# Shaping a minibinder for a Bradyrhizobium NTF2-family protein

The target is a nuclear transport factor 2 family protein from Bradyrhizobium niftali, possibly a single domain of it: MDDLERLSVEQACTRLINEYARRIDRETTEKGFELFADDCRLILNNRGQTYNGRKEWEFIAQSQTKGQHTGNYVQRHVVTGIIIDAKDKDHASGTSMVLLYRSRWDLSKGPSPILAPEIFHWDDDFVRTPAGWKFTRHELSPYIYASPFADWPNVNPLTRS

The starting binder has 63 residues: SEDEEEDEALIEEFMDDFNKMAANPDVTESDLEALEKKTEKKMKTPKKKKKLKKAYHGLLAFM

The binder's first and third helices lie against a target helix bearing Phe59, Ile60 and Ser63. The third also runs past the target's Arg47, Gln49 and Tyr51, and the binder's tail reaches target residues Trp57 and Phe149.

Every structure and effect on binding here is computed, a model's judgement of the interface rather than a measurement. Each design makes swaps in the binder and is compared with the parent sequence, meaning the best so far.

## 1. K54E and F62M

Lys54 hydrogen-bonds to the target's Thr50 and Tyr51 and pairs with its Glu56, while Phe62 rests on its Trp57 and Ile60. Would dropping K54E with F62M from the panel mean missing a better binder?

No, predicted binding declines sharply, and the model cannot place the binder reliably. Glutamate probably repels the target's Glu56, and methionine gives up an aromatic ring, but their effects cannot be separated.

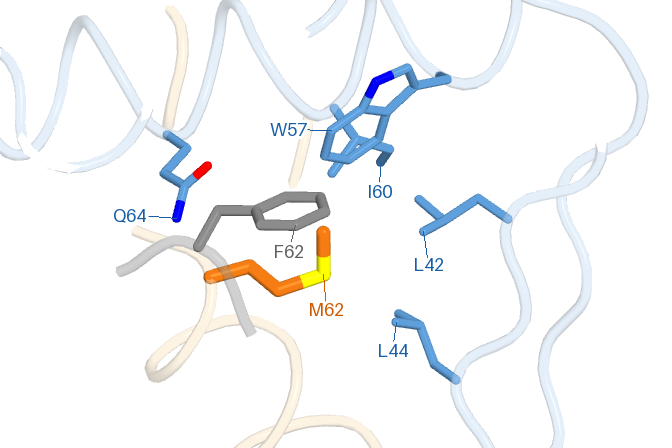
F62M beside target residues Leu42, Leu44, Trp57, Ile60 and Gln64, with the old side chain gray, the new one orange and the target blue. Dashes in these pictures mark polar contacts in a single prediction; the text counts only contacts that most of the models share.

## 2. H57D

His57 lies against the target's Arg47 and Gln49. Is my colleague right that H57D binds more poorly than the parent sequence?

No, predicted binding is comparable, and the parent stays. Asp57 forms a salt bridge with that arginine and a hydrogen bond with the glutamine. However, the binder's Leu60 leaves the arginine and its Lys53 comes near that like charge, perhaps cancelling the gain.

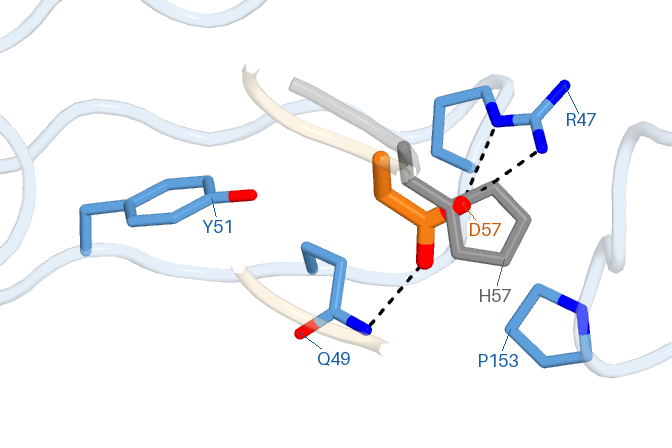
H57D with target residues Arg47, Gln49 and Tyr51.

## 3. N24D and Y56F

Asn24 only grazes the target's Arg104, and Tyr56 has no lasting contact. How would you characterise the impact of N24D with Y56F on the bound state?

It is essentially unaltered in the model, so neither swap is kept. Asp24 still only brushes the arginine and Phe56 finds no regular partner, which probably leaves the added charge and lost hydroxyl with little to affect.

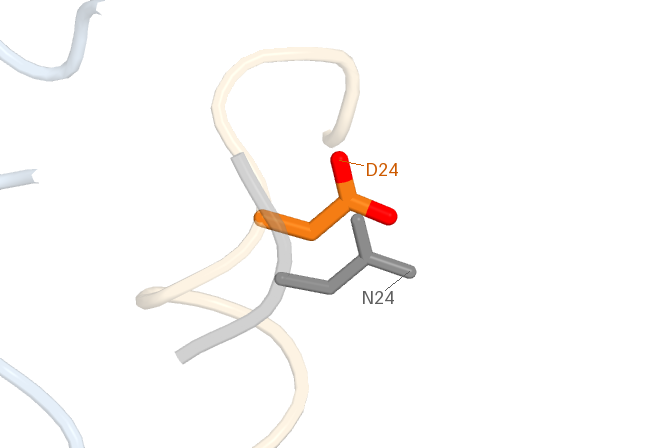
N24D, with no target residue near enough to draw.

## 4. D26F and G58A

Asp26 sits near the like-charged Asp106 of the target, and Gly58's backbone hydrogen-bonds to the target's Tyr51. How is binding affected by D26F with G58A?

Negatively, the model predicts, and no dependable pose emerges. Even a methyl group may crowd the close approach that glycine allows, though the bulky Phe26 could equally be responsible.

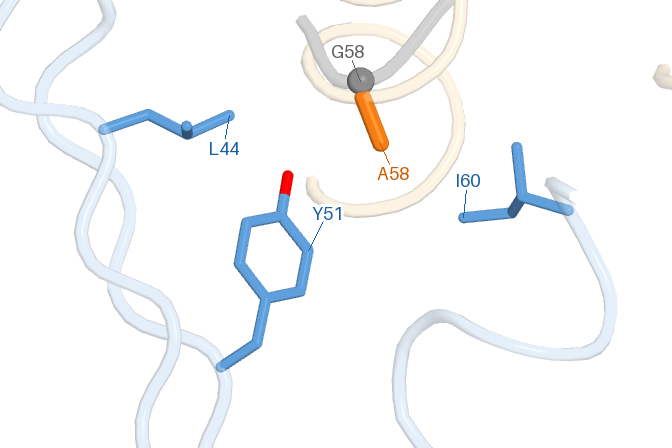
G58A with target residues Leu44, Tyr51 and Ile60.

## 5. E4D and S30A

Neither Glu4 nor Ser30 keeps in contact with the target. Assuming E4D and S30A are introduced, is binding predicted to drop?

No, it is predicted to stay level, and the parent stands. The new residues also remain off the interface, where small changes would be expected to matter little.

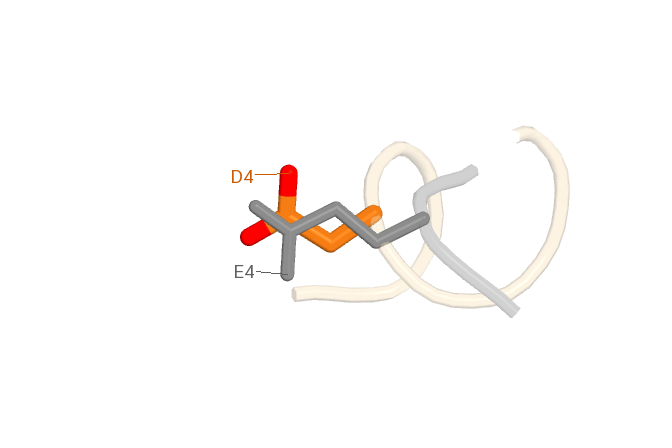
E4D, with no target residue within drawing range.

## 6. L60P

Leu60, late in the binder's third helix, leans on the target's Arg47. Is binding worse or better with L60P?

Far worse, by prediction, with no trustworthy pose. Proline lacks the amide hydrogen a helix needs, so it probably distorts the stretch that positions the binder's tail.

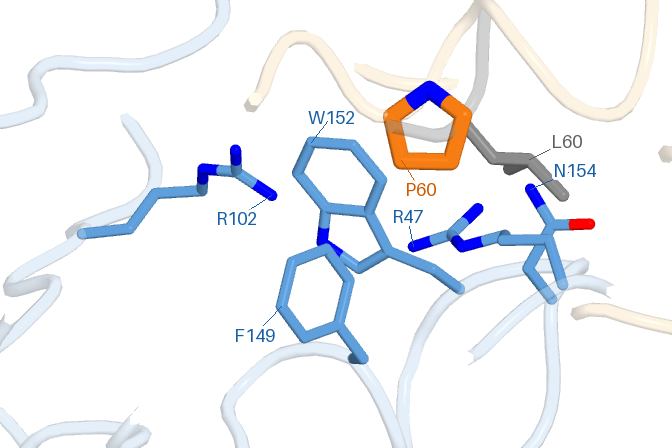
L60P with target residues Arg47, Arg102, Phe149 and Trp152.

## 7. E29K and A61E

Glu29 is near the target's similarly charged Asp151, and Ala61's backbone hydrogen-bonds to the target's Arg102. If I set aside E29K with A61E, would I miss a better binder?

No, predicted binding is about the same, so the parent is retained. Lys29 now touches the target's Asp151, while Glu61 packs against its Leu44, hydrogen-bonds to its Asn46 and pairs with its Arg47. These contacts look favorable and do not explain the level result.

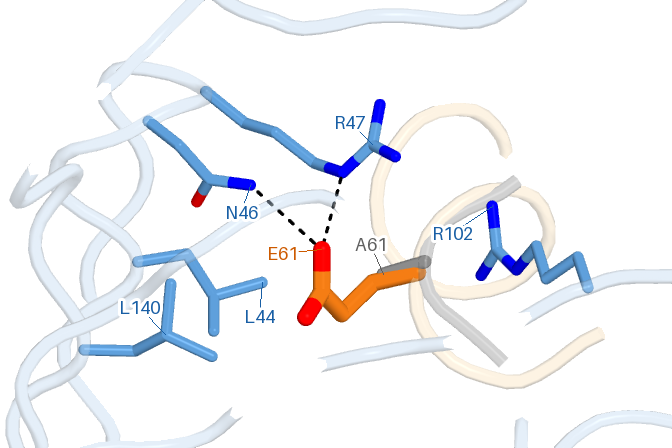
A61E with target residues Leu44, Asn46, Arg47 and Arg102.

## 8. D16S

Asp16 makes only glancing contact with the target's Lys66. Is it true that D16S binds more poorly than the parent sequence?

No, the two are comparable in the model, and the swap is left behind. Ser16 has no steady partner, suggesting that the loose pairing of charges contributes little.

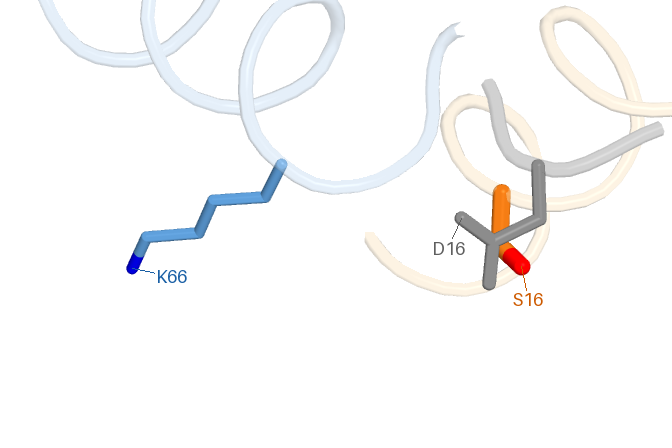
D16S beside the target's Lys66.

## 9. V27M and M63L

Val27 skims the target's Arg104, and the terminal Met63 rests on its Phe149. What do V27M and M63L do to the bound state?

Its predicted stability hardly changes, and the parent remains. Met27 likewise skims the arginine, while Leu63 settles on the target's Tyr73, apparently trading one hydrophobic contact for a similar one.

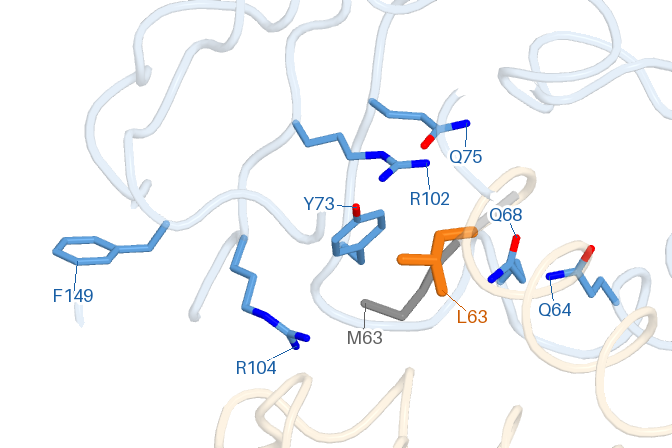
M63L with target residues including Tyr73, Arg102 and Phe149.

## 10. P25E

Pro25, in the loop after the binder's first helix, touches the target's Asp106. How does P25E affect binding?

It hardly does, according to the model, and it is not adopted. Glu25 hydrogen-bonds to the backbone of the target's Leu107 but brings negative charge beside that aspartate, and the effects may offset each other.

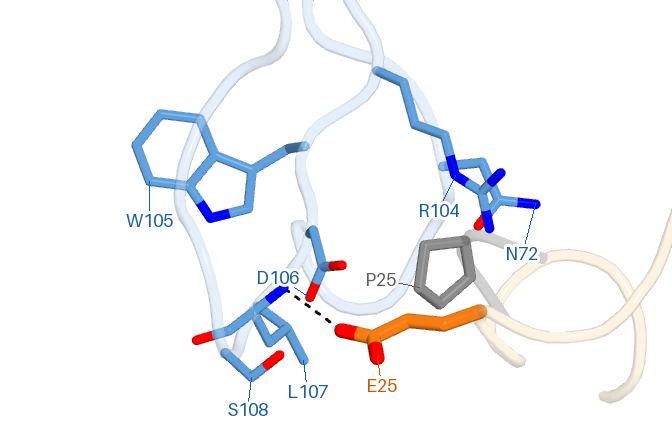
P25E with target residues Arg104, Asp106 and Leu107.

## 11. A61E and F62D

Ala61 meets the target's Arg102 through its backbone, and Phe62 covers the target's Trp57 and Ile60. With A61E and F62D, is binding predicted to drop?

Yes, it is predicted to drop, and the pose becomes uncertain. Since A61E is tolerated in design 7, albeit with another partner, suspicion falls on F62D. A small charged group is a poor match for a hydrophobic patch.

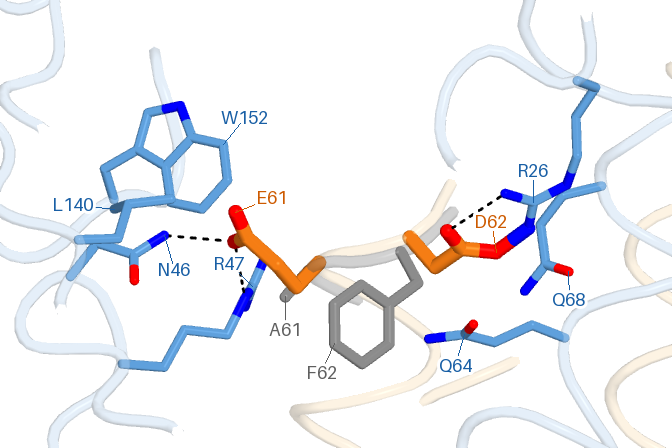
F62D and A61E with target residues including Arg26, Arg47, Gln64 and Leu140.

## 12. M63L

Met63 lies on the target's Phe149. Is binding worse or better with M63L alone?

Neither; it is predicted to be about unchanged, so methionine stays. Leu63 again moves to the target's Tyr73, and its backbone hydrogen-bonds to the target's Arg26. The two hydrophobic side chains seem interchangeable here.

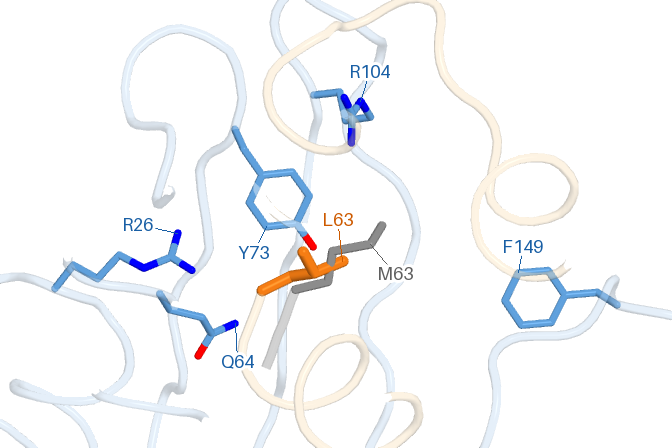
M63L with target residues including Arg26, Tyr73 and Phe149.

## 13. M63R

Met63's one regular partner is the target's Phe149. I'm tempted to drop M63R from the panel; would that mean missing a better binder?

Yes, keep it: predicted binding is far better, and this becomes the parent sequence. The pose shifts, and Arg63 lies against the target's Leu100, Phe120 and Leu140 while forming a salt bridge with its Glu118. Arginine's long stem and charged tip probably satisfy both parts of this pocket, as methionine and leucine cannot, despite the target's positive Arg102 nearby.

Elsewhere, the binder's Glu29 pairs with the target's Arg47, and its Ala61 packs against the target's Leu44.

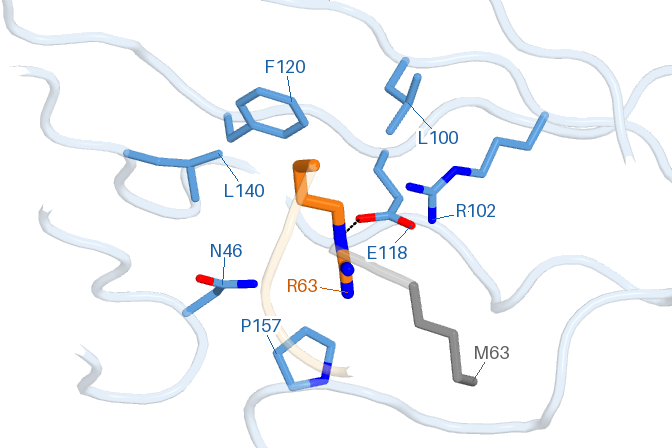
M63R, with the old binder laid onto the new pose, among target residues including Leu100, Glu118, Phe120 and Leu140.

## 14. M21K and A22I

Met21 and Ala22, near the end of the binder's first helix, have no persistent target contacts. My colleague thinks M21K with A22I binds more poorly than the parent sequence. Is that so?

No, it is predicted to bind more strongly, and both swaps join M63R in the new parent. Lys21 remains free, but the backbones of Ile22 and the binder's Ala23 hydrogen-bond to the target's Arg104. The binder's Asn19 also reaches the target's Thr70. The helix end may be better seated, though neither swap can be credited alone.

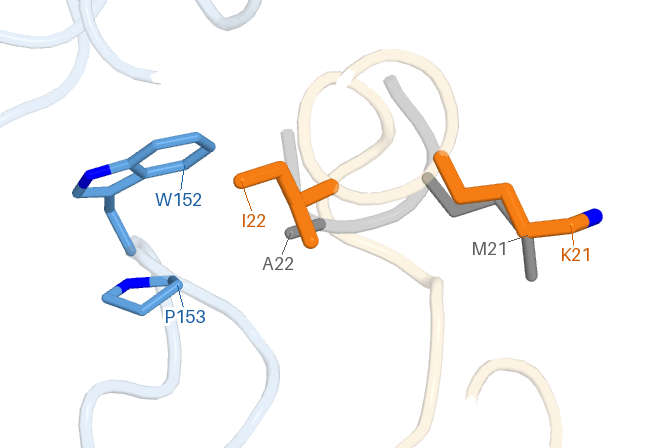
A22I and M21K with target residues Trp152 and Pro153.

## 15. P25Q and H57D

Pro25 now rests on the target's Arg104 and hydrogen-bonds through its backbone to the target's Asn154, while His57 touches the target's Gln49. How would you describe the impact of P25Q with H57D?

The modelled bound state is greatly destabilised. Both new residues keep their packing partners, but the bond to Asn154 disappears and the binder's Asn19 leaves the target's Thr70. Losing proline may loosen the loop, although this design cannot apportion blame.

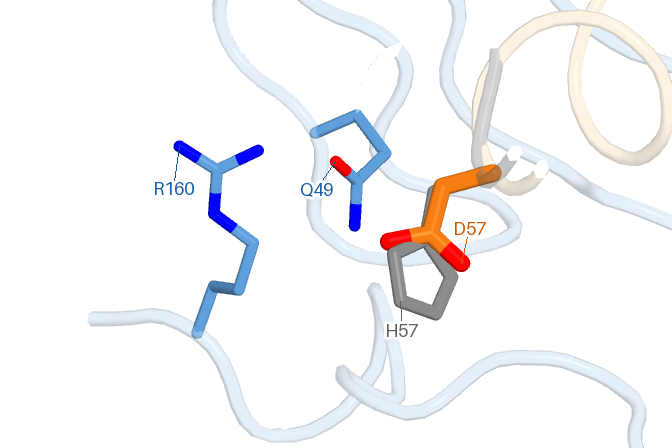
H57D with target residues Gln49 and Arg160.

## 16. H57D

His57 packs against the target's Gln49 in the current parent. How is binding affected by H57D alone?

Very negatively, in the prediction. Asp57 bonds to the target's Arg47 and Gln49 as in design 2, but the pose shifts. The binder's Met15 loses the target's Ile60 and Ser63, and its Asn19 loses a hydrogen bond to that serine. A swap tolerated in the earlier parent seems to unseat the first helix in this one.

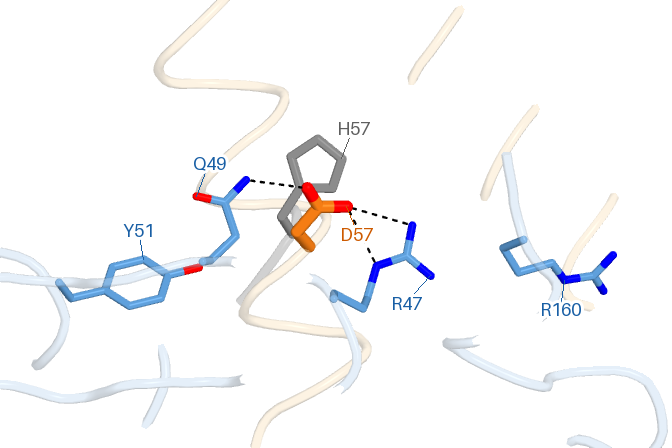
H57D with target residues Arg47, Gln49, Tyr51 and Arg160.

## 17. M15L

Met15 spans the target's Phe59, Ile60 and Ser63. Suppose M15L is introduced: is binding predicted to drop?

Yes, it is predicted to fall steeply. Leu15 touches only the phenylalanine, and the binder's Asn19, Ala23 and Lys51 also lose contacts. Branched leucine probably lacks the reach and flexibility that let methionine lie along this target helix.

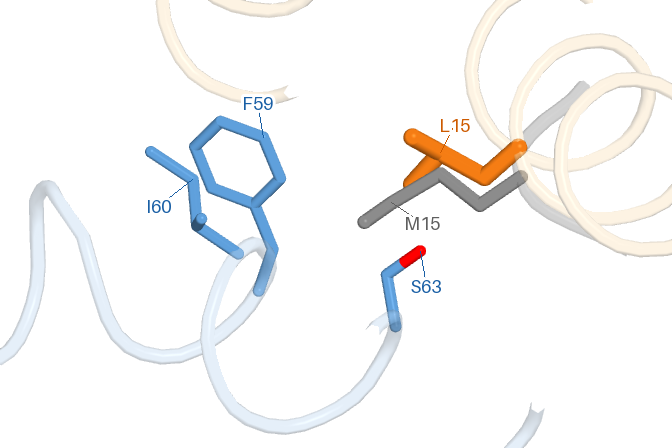
M15L with target residues Phe59, Ile60 and Ser63.

## 18. K54V

Lys54 hydrogen-bonds to the target's Thr50 and Tyr51 and forms a salt bridge with its Glu56. Is binding worse or better with K54V?

Worse, the model predicts. Val54 touches the target's Phe59 but loses all those polar links. A long, positive side chain appears to suit this spot, which also fits the loss in design 1.

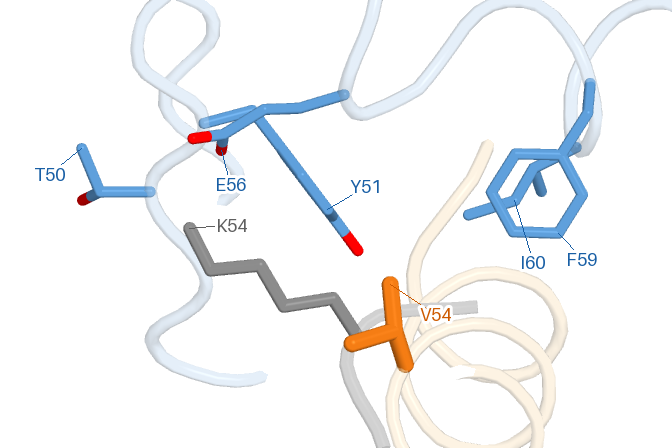
K54V with target residues Thr50, Tyr51, Glu56 and Phe59.

## 19. E8M and H57D

Glu8 has no consistent target contact, and His57 sits against the target's Gln49. Would leaving out E8M with H57D mean overlooking a better binder?

No, predicted binding declines greatly. Met8 finds no partner, Asp57 pairs with the target's Arg47, and the binder's Met15 again loses the target's Ile60 and Ser63. Given design 16, H57D is the likely cause.

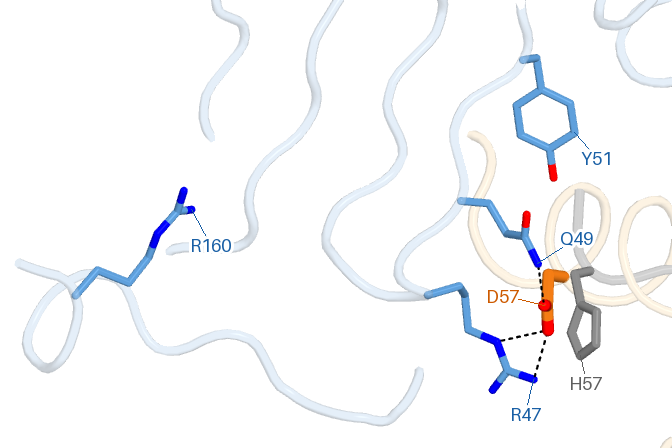
H57D among target residues Arg47, Gln49, Tyr51 and Arg160.

## What this target wants

The best binder is design 14, carrying M21K, A22I and M63R: SEDEEEDEALIEEFMDDFNKKIANPDVTESDLEALEKKTEKKMKTPKKKKKLKKAYHGLLAFR

Its interface is confidently modelled, and it is predicted to bind far better than the starting sequence.

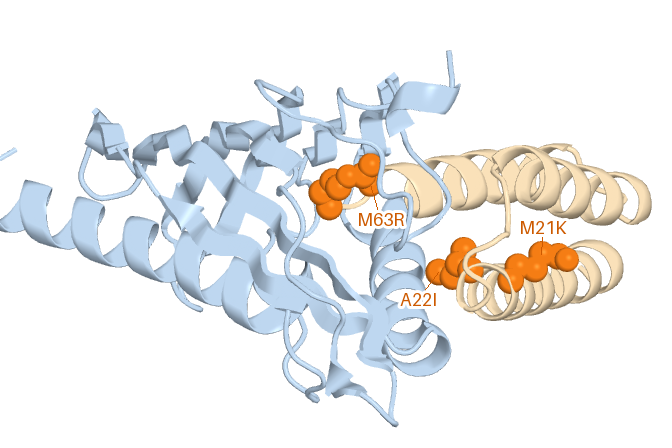
The final complex, with the target pale blue, the binder pale orange and the side chains changed from the start as orange spheres.

The predictions favor arginine at binder position 63, reaching past the target's Leu100, Phe120 and Leu140 to its Glu118. Beside it, they favor keeping the aromatic Phe62 against the target's Leu42, Leu44, Trp57 and Ile60. They also favor flexible methionine at 15 across the target's Phe59, Ile60 and Ser63, and positive lysine at 54 beside its Tyr51 and Glu56.

Lys21 and Ile22 are favored as a pair, with the nearby binder backbone bonding to the target's Arg104. The binder's Asn19 adds hydrogen bonds to the target's Ser63, and its Glu29 pairs with the target's Arg47 and Arg160.

The predictions argue against proline at 60, leucine at 15, valine at 54 and, in the improved binder, aspartate in place of His57. More tentatively, since these swaps come only in pairs, they discourage acids at 54 or 62 and anything larger than glycine at 58. A new salt bridge is not enough to improve predicted binding when the first helix loses its seat.